The target is N-(5'-phosphoribosyl)anthranilate isomerase from Clostridium kluyveri.

Target sequence: MIKVKICGLKRDEDIKCVNRYKPDYVGFVFSKSKRQVNLEQAKMLIANLDSSIKSVGVFVDEALEYVYNTSKILALDVIQFHGLEDEEYMRHFNEFTIWKALKVRCREDILNLNYKYADGIVLDNKTAGSGKCFDWDIARHIKIKKDLILAGGINEENVETAAYIVNPDIVDVSSGVESQGYKDSSKIKMFIEKVRNIK

Starting binder sequence: NKLKIAIIKIQLIILMKIAKRAASIFDKMKQFVKDNAGGTKLGKYIYETIAKADHFVAFSLNKILNILRRRLIKLEQQ

Modelled complex:
């Protein structure tokens, strides 16, 4: 059964929506973006998050102490590193569940997925936030013991095909469930239902 | 709920000190093995065994800490 992550929550309405439809994970983005939250905003959102839903903090090349303290204060279930963080940086977070994101352009970008300090690998397109997908055939034969998270341009229309080609453990959607820059409750509902019916 | 919050804060302080102390002890044990047997097969095996225990303890304590941190966040929201 493929699990669902809804990323880029920012509003109380977003929390109400995910509490109703219960994805497996929700993501909070701490790096610069339209969906950026700070520590205090995320704390208030997480306080109202249903206990069945796992929280993911998304960071891009942030200072080690900042990520560490933020993750502890918020009791994040997962830390997702979406920048150029290497094994030496990630080893400082060994008490946390860690996902490492890779920007995929071609097969060479995924030849070695043996990250000692990552518990999951996120496959994203080369241009974050573009809404476009990478060529999923590049990832067709990935076999890893770690969690495989498929991101980058995922939406209700393409998720079934993407899942068939890549066979991920988790599908991750952000802009694909938004209308006019905000999370859309109907799109989130339909996306989760679509994924729950795969396999 | 003021009393529950105070108790959880004390529990967090104690457990965080225990986690830091355990990490320090594991670091010293690993350094001792490295200094005294680091080039041998047995030394490498003992080092990796200590490293696995270090990781297991850190991960387990952080899961307990996160349970308490989550309770604290909810209680402070009322």
């Amino acid at each position: 059964m493929i699990k669902v992550k809804i990323c880029g929550l920012k509003r109380d309405e977003d929390i109400k929506c995910v509490n109703r439809y219960k994805p497996d994970y929700v993501g909070f983005v701490f790096s610069k973006s339209k969906r950026q939250v700070n520590l205090e905003q995320a704390k208030m959102l997480i306080a109202n998050l249903d206990s069945s839903i796992k929280s993911v903090g998304v960071f891009v090349d942030e200072a080690l102490e900042y990520v560490y303290n933020t993750s502890k204060i918020l009791a994040l279930d997962v830390i997702q590193f979406h920048g150029l963080e290497d094994e030496e940086y990630m080893r400082h977070f060994n008490e946390f569940t860690i996902w490492k994101a890779l920007k995929v352009r071609c097969r060479e970008d995924i030849l070695n997925l043996n990250y000692k300090y990552a518990d999951g690998i996120v496959l994203d397109n080369k241009t974050a936030g573009s809404g476009k997908c990478f060529d999923w055939d590049i990832a067709r034969h990935i076999k890893i013991k770690k969690d495989l998270i498929l991101a980058g341009g995922i939406n209700e229309e393409n998720v079934e095909t993407a899942a068939y080609i890549v066979n991920p453990d988790i599908v991750d959607v952000s802009s694909g469930v938004e209308s006019q820059g905000y999370k859309d409750s109907s799109k989130i509902k339909m996306f989760i239902e679509k994924v729950r019916n795969i396999k | 709920n003021k009393l529950k919050i105070a108790i959880i804060k004390i529990q967090l302080i104690i457990l965080m000190k225990i986690a830091k102390r355990a990490a320090s002890i594991f670091d010293k044990m690993k350094q001792f093995v490295k200094d005294n047997a680091g080039g041998t097969k047995l030394g490498k095996y003992i080092y990796e065994t200590i490293a696995k225990a270090d990781h297991f303890v850190a991960f387990s304590l952080n899961k307990i800490l996160n349970i308490l941190r989550r309770r604290l966040i909810k209680l402070e929201q009322q």

Binding has not been measured, and every structure and outcome described here is a computational prediction.

## Mutant 1: p.Ile73Asn

Note that p.Ile73Asn greatly weakens the binder's predicted affinity for the target. Ile73, on the binder's second helix, rests against target Lys43, Ala47 and Leu74, whereas the mutant cannot be placed reliably on the target. A polar amide is probably a poor match for the nonpolar surface these residues offer. The starting design remains the running best.

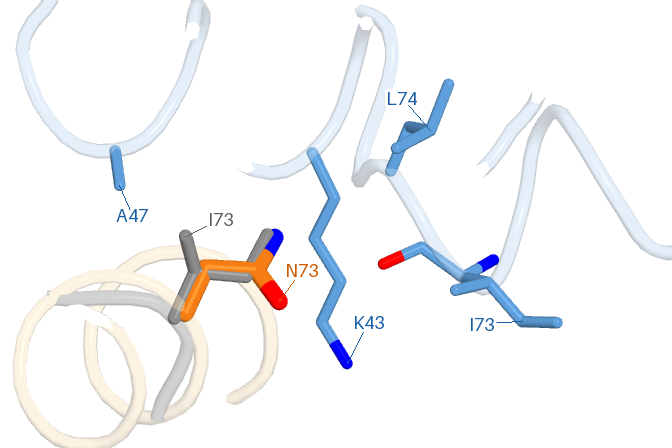
Mutation p.Ile73Asn is overlaid on the earlier pose, with the old side chain gray, the new one orange, and target Lys43, Ala47, Ile73 and Leu74 blue. Only one of the repeated predictions is pictured each time, with dashes for its possible hydrogen bonds; the discussion ignores those that don't recur across predictions.

## Mutant 2: p.Gln77Ala

Here is what p.Gln77Ala does to this binder: it raises predicted affinity substantially. Binder Gln77 lies against target Ala47, which the alanine only grazes. Reduced contact does not explain the gain, although alanine's strong helix propensity may contribute. The mutant becomes the running best.

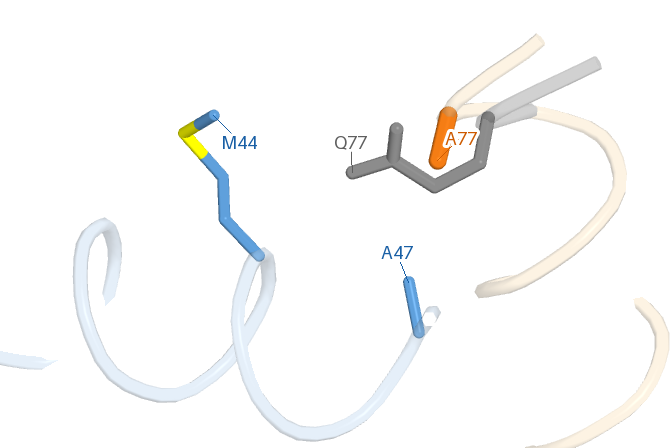
Mutation p.Gln77Ala is shown with target Met44 and Ala47.

## Mutant 3: p.His55Tyr

Following p.His55Tyr, predicted binding is sharply reduced. Binder His55 sits against Asn94 in a target loop and hydrogen-bonds to both its backbone and its side chain. With tyrosine, no dependable binding mode emerges. The longer phenol presumably cannot reproduce the hydrogen-bond geometry of the imidazole, and His55 is kept.

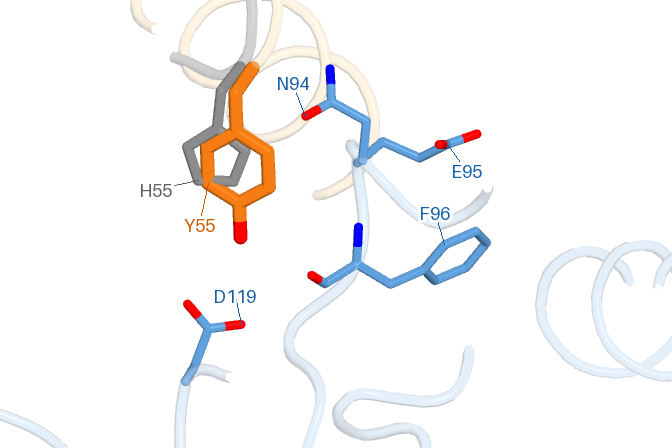
Mutation p.His55Tyr is overlaid on the earlier pose beside target Asn94, Glu95, Phe96 and Asp119.

## Mutant 4: p.Arg69Glu

Predicted affinity for the p.Arg69Glu mutant goes down steeply. Binder Arg69 lies along target Lys72 and Ala75 and hydrogen-bonds to the Lys72 backbone, despite the neighboring positive charge. Glutamate offers a complementary charge, yet leaves the binder's placement uncertain. Arginine's reach and packing appear to outweigh the repulsion, and it stays.

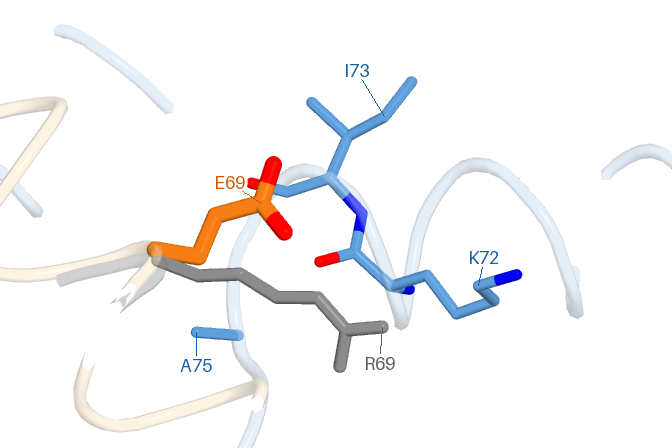
Mutation p.Arg69Glu is overlaid on the earlier pose beside target Lys72, Ile73 and Ala75.

## Mutant 5: p.Ala58Asn

The p.Ala58Asn mutant is expected to lose affinity. Binder Ala58 fits against target Glu95. Asparagine instead hydrogen-bonds to target Asn94, while binder His55 loses its bond to that side chain. The new hydrogen bond thus seems to come at the expense of existing interactions, and Ala58 is retained.

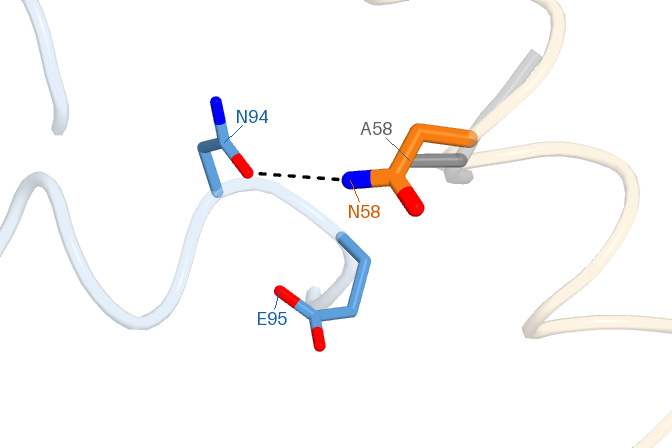
Mutation p.Ala58Asn is shown with target Asn94 and Glu95.

## Mutant 6: p.Asn66Gly

When the binder is changed by p.Asn66Gly, severe impairment of predicted binding follows. Binder Asn66 contacts target Ala75 and hydrogen-bonds to the backbone of target Leu76, but the mutant yields no trustworthy complex. Glycine has no side chain to make these contacts and may also loosen the helix. Asn66 is kept.

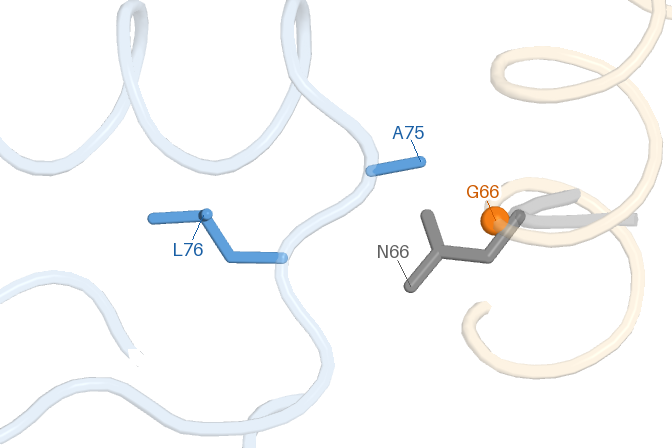
Mutation p.Asn66Gly is overlaid on the earlier pose beside target Ala75 and Leu76.

## Mutant 7: p.Lys74Phe

Note that p.Lys74Phe leaves predicted affinity about as it is. Binder Lys74 leans on target Ala47, which phenylalanine hardly reaches. Nearby, binder Arg70 gives up a salt bridge to target Asp77 and a hydrogen bond to the target's Ala75 backbone, gaining contact with target Ile46 and a bond to the target's Leu49 backbone. These exchanges may roughly cancel, and the mutation is not carried forward.

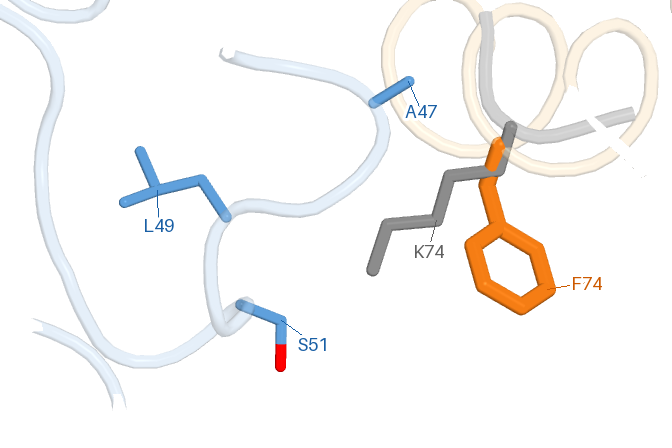
Mutation p.Lys74Phe is shown with target Ala47, Leu49 and Ser51.

## Mutant 8: p.Asn66Tyr

The effect of p.Asn66Tyr on this binder is to lower predicted affinity drastically. Where asparagine meets target Ala75 and the Leu76 backbone, tyrosine leaves the complex poorly defined. Together with the glycine result, this suggests that the site needs a compact side chain able to bond to the backbone. The running best is unchanged.

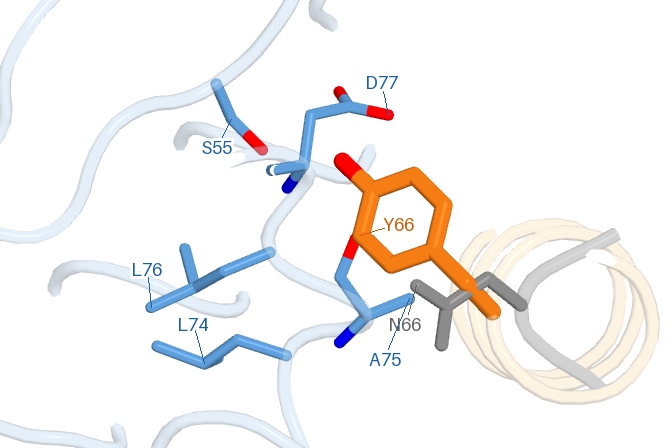
Mutation p.Asn66Tyr is overlaid on the earlier pose beside target Ser55, Leu74, Ala75, Leu76 and Asp77.

## Mutant 9: p.Met16Glu

Following p.Met16Glu, predicted binding is enhanced. Met16, on the binder's first helix, only brushes target Lys72, whereas glutamate forms a salt bridge with it. This pairing probably accounts for the gain, even though binder Phe59 loses contact with target Phe96. Compare p.Arg69Glu: the value of an acid near this lysine depends on where it sits and what it replaces. The mutation joins p.Gln77Ala in the running best.

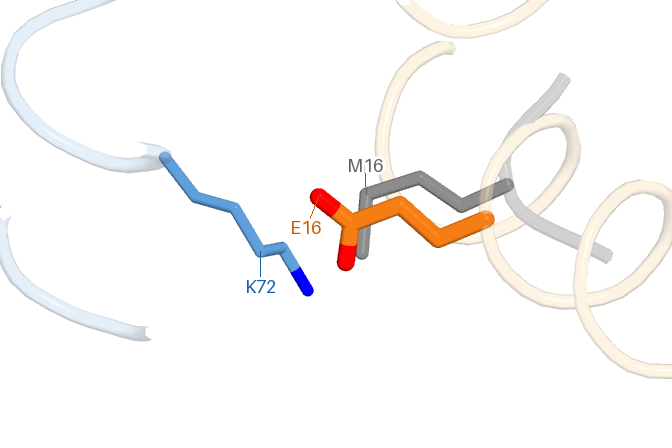
Mutation p.Met16Glu is shown with target Lys72.

## Mutant 10: p.Asn62Phe

Predicted affinity for the p.Asn62Phe mutant falls sharply. Binder Asn62 nestles against target Glu95 and hydrogen-bonds to its backbone. With phenylalanine, the binder finds no convincing position, plausibly because the ring adds bulk and cannot replace that bond. Asn62 stays.

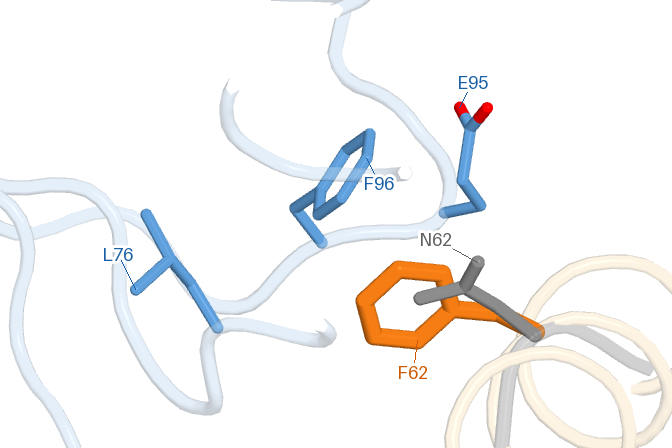
Mutation p.Asn62Phe is overlaid on the earlier pose beside target Leu76, Glu95 and Phe96.

## Mutant 11: p.Ala51Arg

The p.Ala51Arg mutant is expected to keep roughly the affinity of the running best. Binder Ala51 has no consistent contact with the target. Arginine reaches target Lys116 and Tyr117, but brings its positive charge close to the lysine. Repulsion may offset the added packing, and the mutation is set aside.

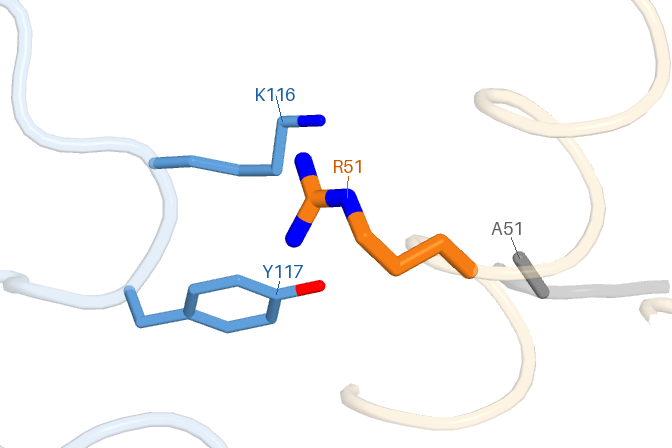
Mutation p.Ala51Arg is shown with target Lys116 and Tyr117.

## Mutant 12: p.Arg69Leu

Changing the binder by p.Arg69Leu brings a large impairment in modelled binding. Leucine keeps contact with target Ala75 but loses both the packing and the backbone hydrogen bond at target Lys72. Binder Asn62 picks up a bond to that lysine, while binder Ile73 loses contact with target Ile46. A shorter, nonpolar side chain apparently does only part of arginine's job, and Arg69 is retained.

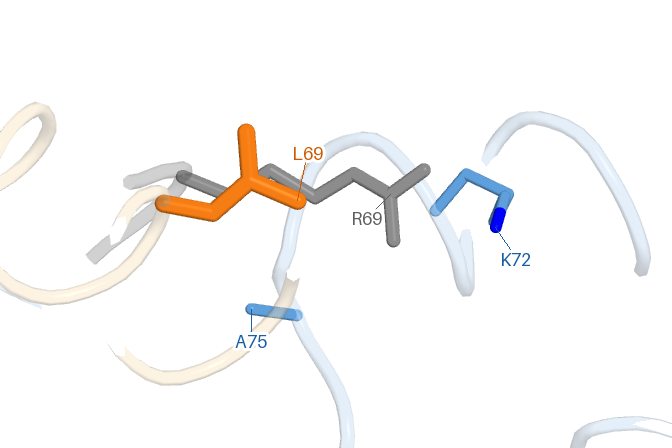
Mutation p.Arg69Leu is shown with target Lys72 and Ala75.

## Mutant 13: p.Arg69Asn

Note that p.Arg69Asn severely weakens predicted affinity. Asparagine merely skims target Lys72 and Ala75 and lacks arginine's bond to the backbone. Binder Phe59 regains contact with target Phe96 and binder Asn62 bonds to target Lys72, but these do not compensate. Polarity without length seems insufficient, and the running best stands.

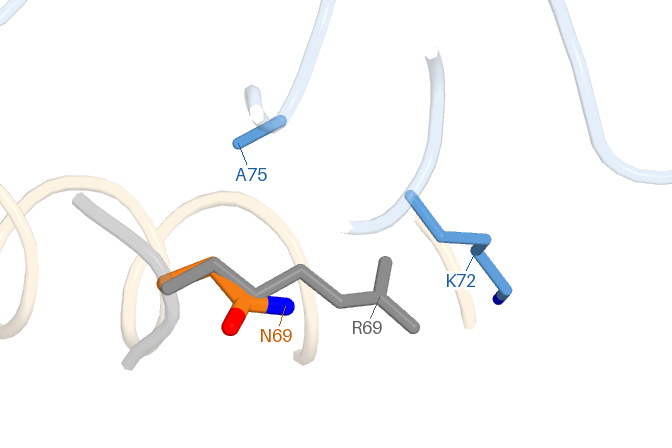
Mutation p.Arg69Asn is shown with target Lys72 and Ala75.

## Mutant 14: p.Phe59Val

Here is what p.Phe59Val does: it raises predicted affinity. Binder Phe59 makes only glancing contact with target Glu95 and Thr97, whereas valine settles against Glu95. Binder Asp54, His55 and Arg70 gain hydrogen bonds to target Asn94, Asp119 and the Leu49 backbone, respectively, although binder Arg69 loses its bond to the target's Lys72 backbone. The smaller side chain may let the helix seat better against the target's loops. This mutant becomes the running best.

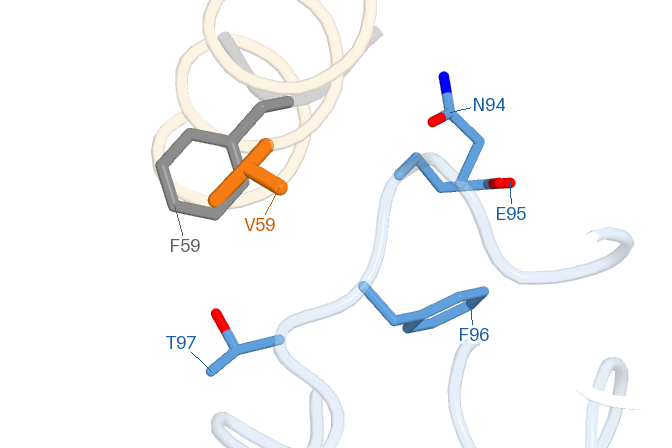
Mutation p.Phe59Val is shown with target Asn94, Glu95, Phe96 and Thr97.

## Mutant 15: p.Arg69Phe

Following p.Arg69Phe, predicted binding is greatly reduced. Arginine still lies along target Lys72 and Ala75 in the running best, but phenylalanine scarcely meets them. Binder Glu16 loses its salt bridge and binder Ile73 its contact with target Lys43, while binder Asn62 gains a bond to target Lys72 and binder Arg70 switches backbone partners. Since Arg69 already lacks its backbone hydrogen bond here, its long, flexible shape may be what all the replacements fail to supply. Arg69 stays.

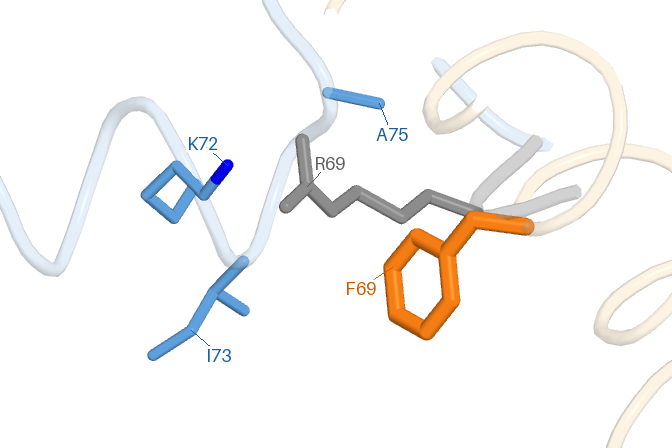
Mutation p.Arg69Phe is shown with target Lys72, Ile73 and Ala75.

## What the target wants

The best design overall is mutant 14, which combines p.Met16Glu, p.Phe59Val and p.Gln77Ala and is predicted to bind far better than the starting design.

Final binder sequence: NKLKIAIIKIQLIILEKIAKRAASIFDKMKQFVKDNAGGTKLGKYIYETIAKADHFVAVSLNKILNILRRRLIKLEAQ

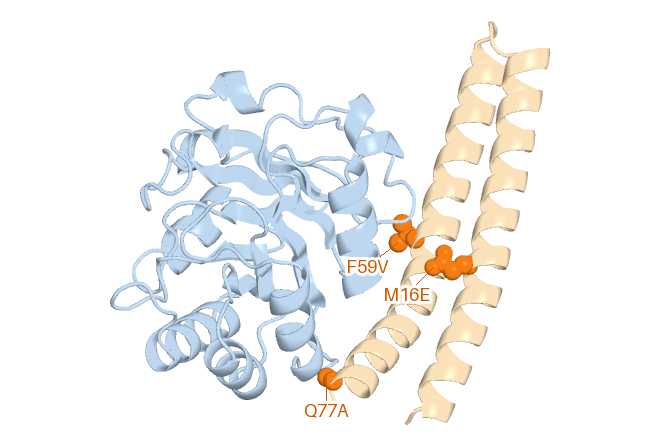
The final complex has the target in pale blue and the binder in pale orange, with the side chains changed by p.Met16Glu, p.Phe59Val and p.Gln77Ala as orange spheres.

The predictions favor an interface carried mainly by the binder's second helix. Along the target's loops, they favor polar side chains of the present size: binder His55, Asn62 and Asn66 hydrogen-bond to the backbones of target Asn94, Glu95 and Leu76, respectively. Against the target's helices, they favor a long Arg69 beside target Lys72 and a nonpolar binder Ile73 on target Lys43, Ala47 and Leu74. Small side chains suit binder positions 58, 59 and 77.

An acid at binder position 16 is favored as a partner for target Lys72. Binder Glu48 and Glu76 likewise pair with target Lys116 and Lys43, although no mutant tests their contribution.

The predictions argue against large aromatic replacements at binder positions 55, 62 and 66, glycine at 66, asparagine at 58 or 73, and replacing Arg69 merely because it sits near a like charge.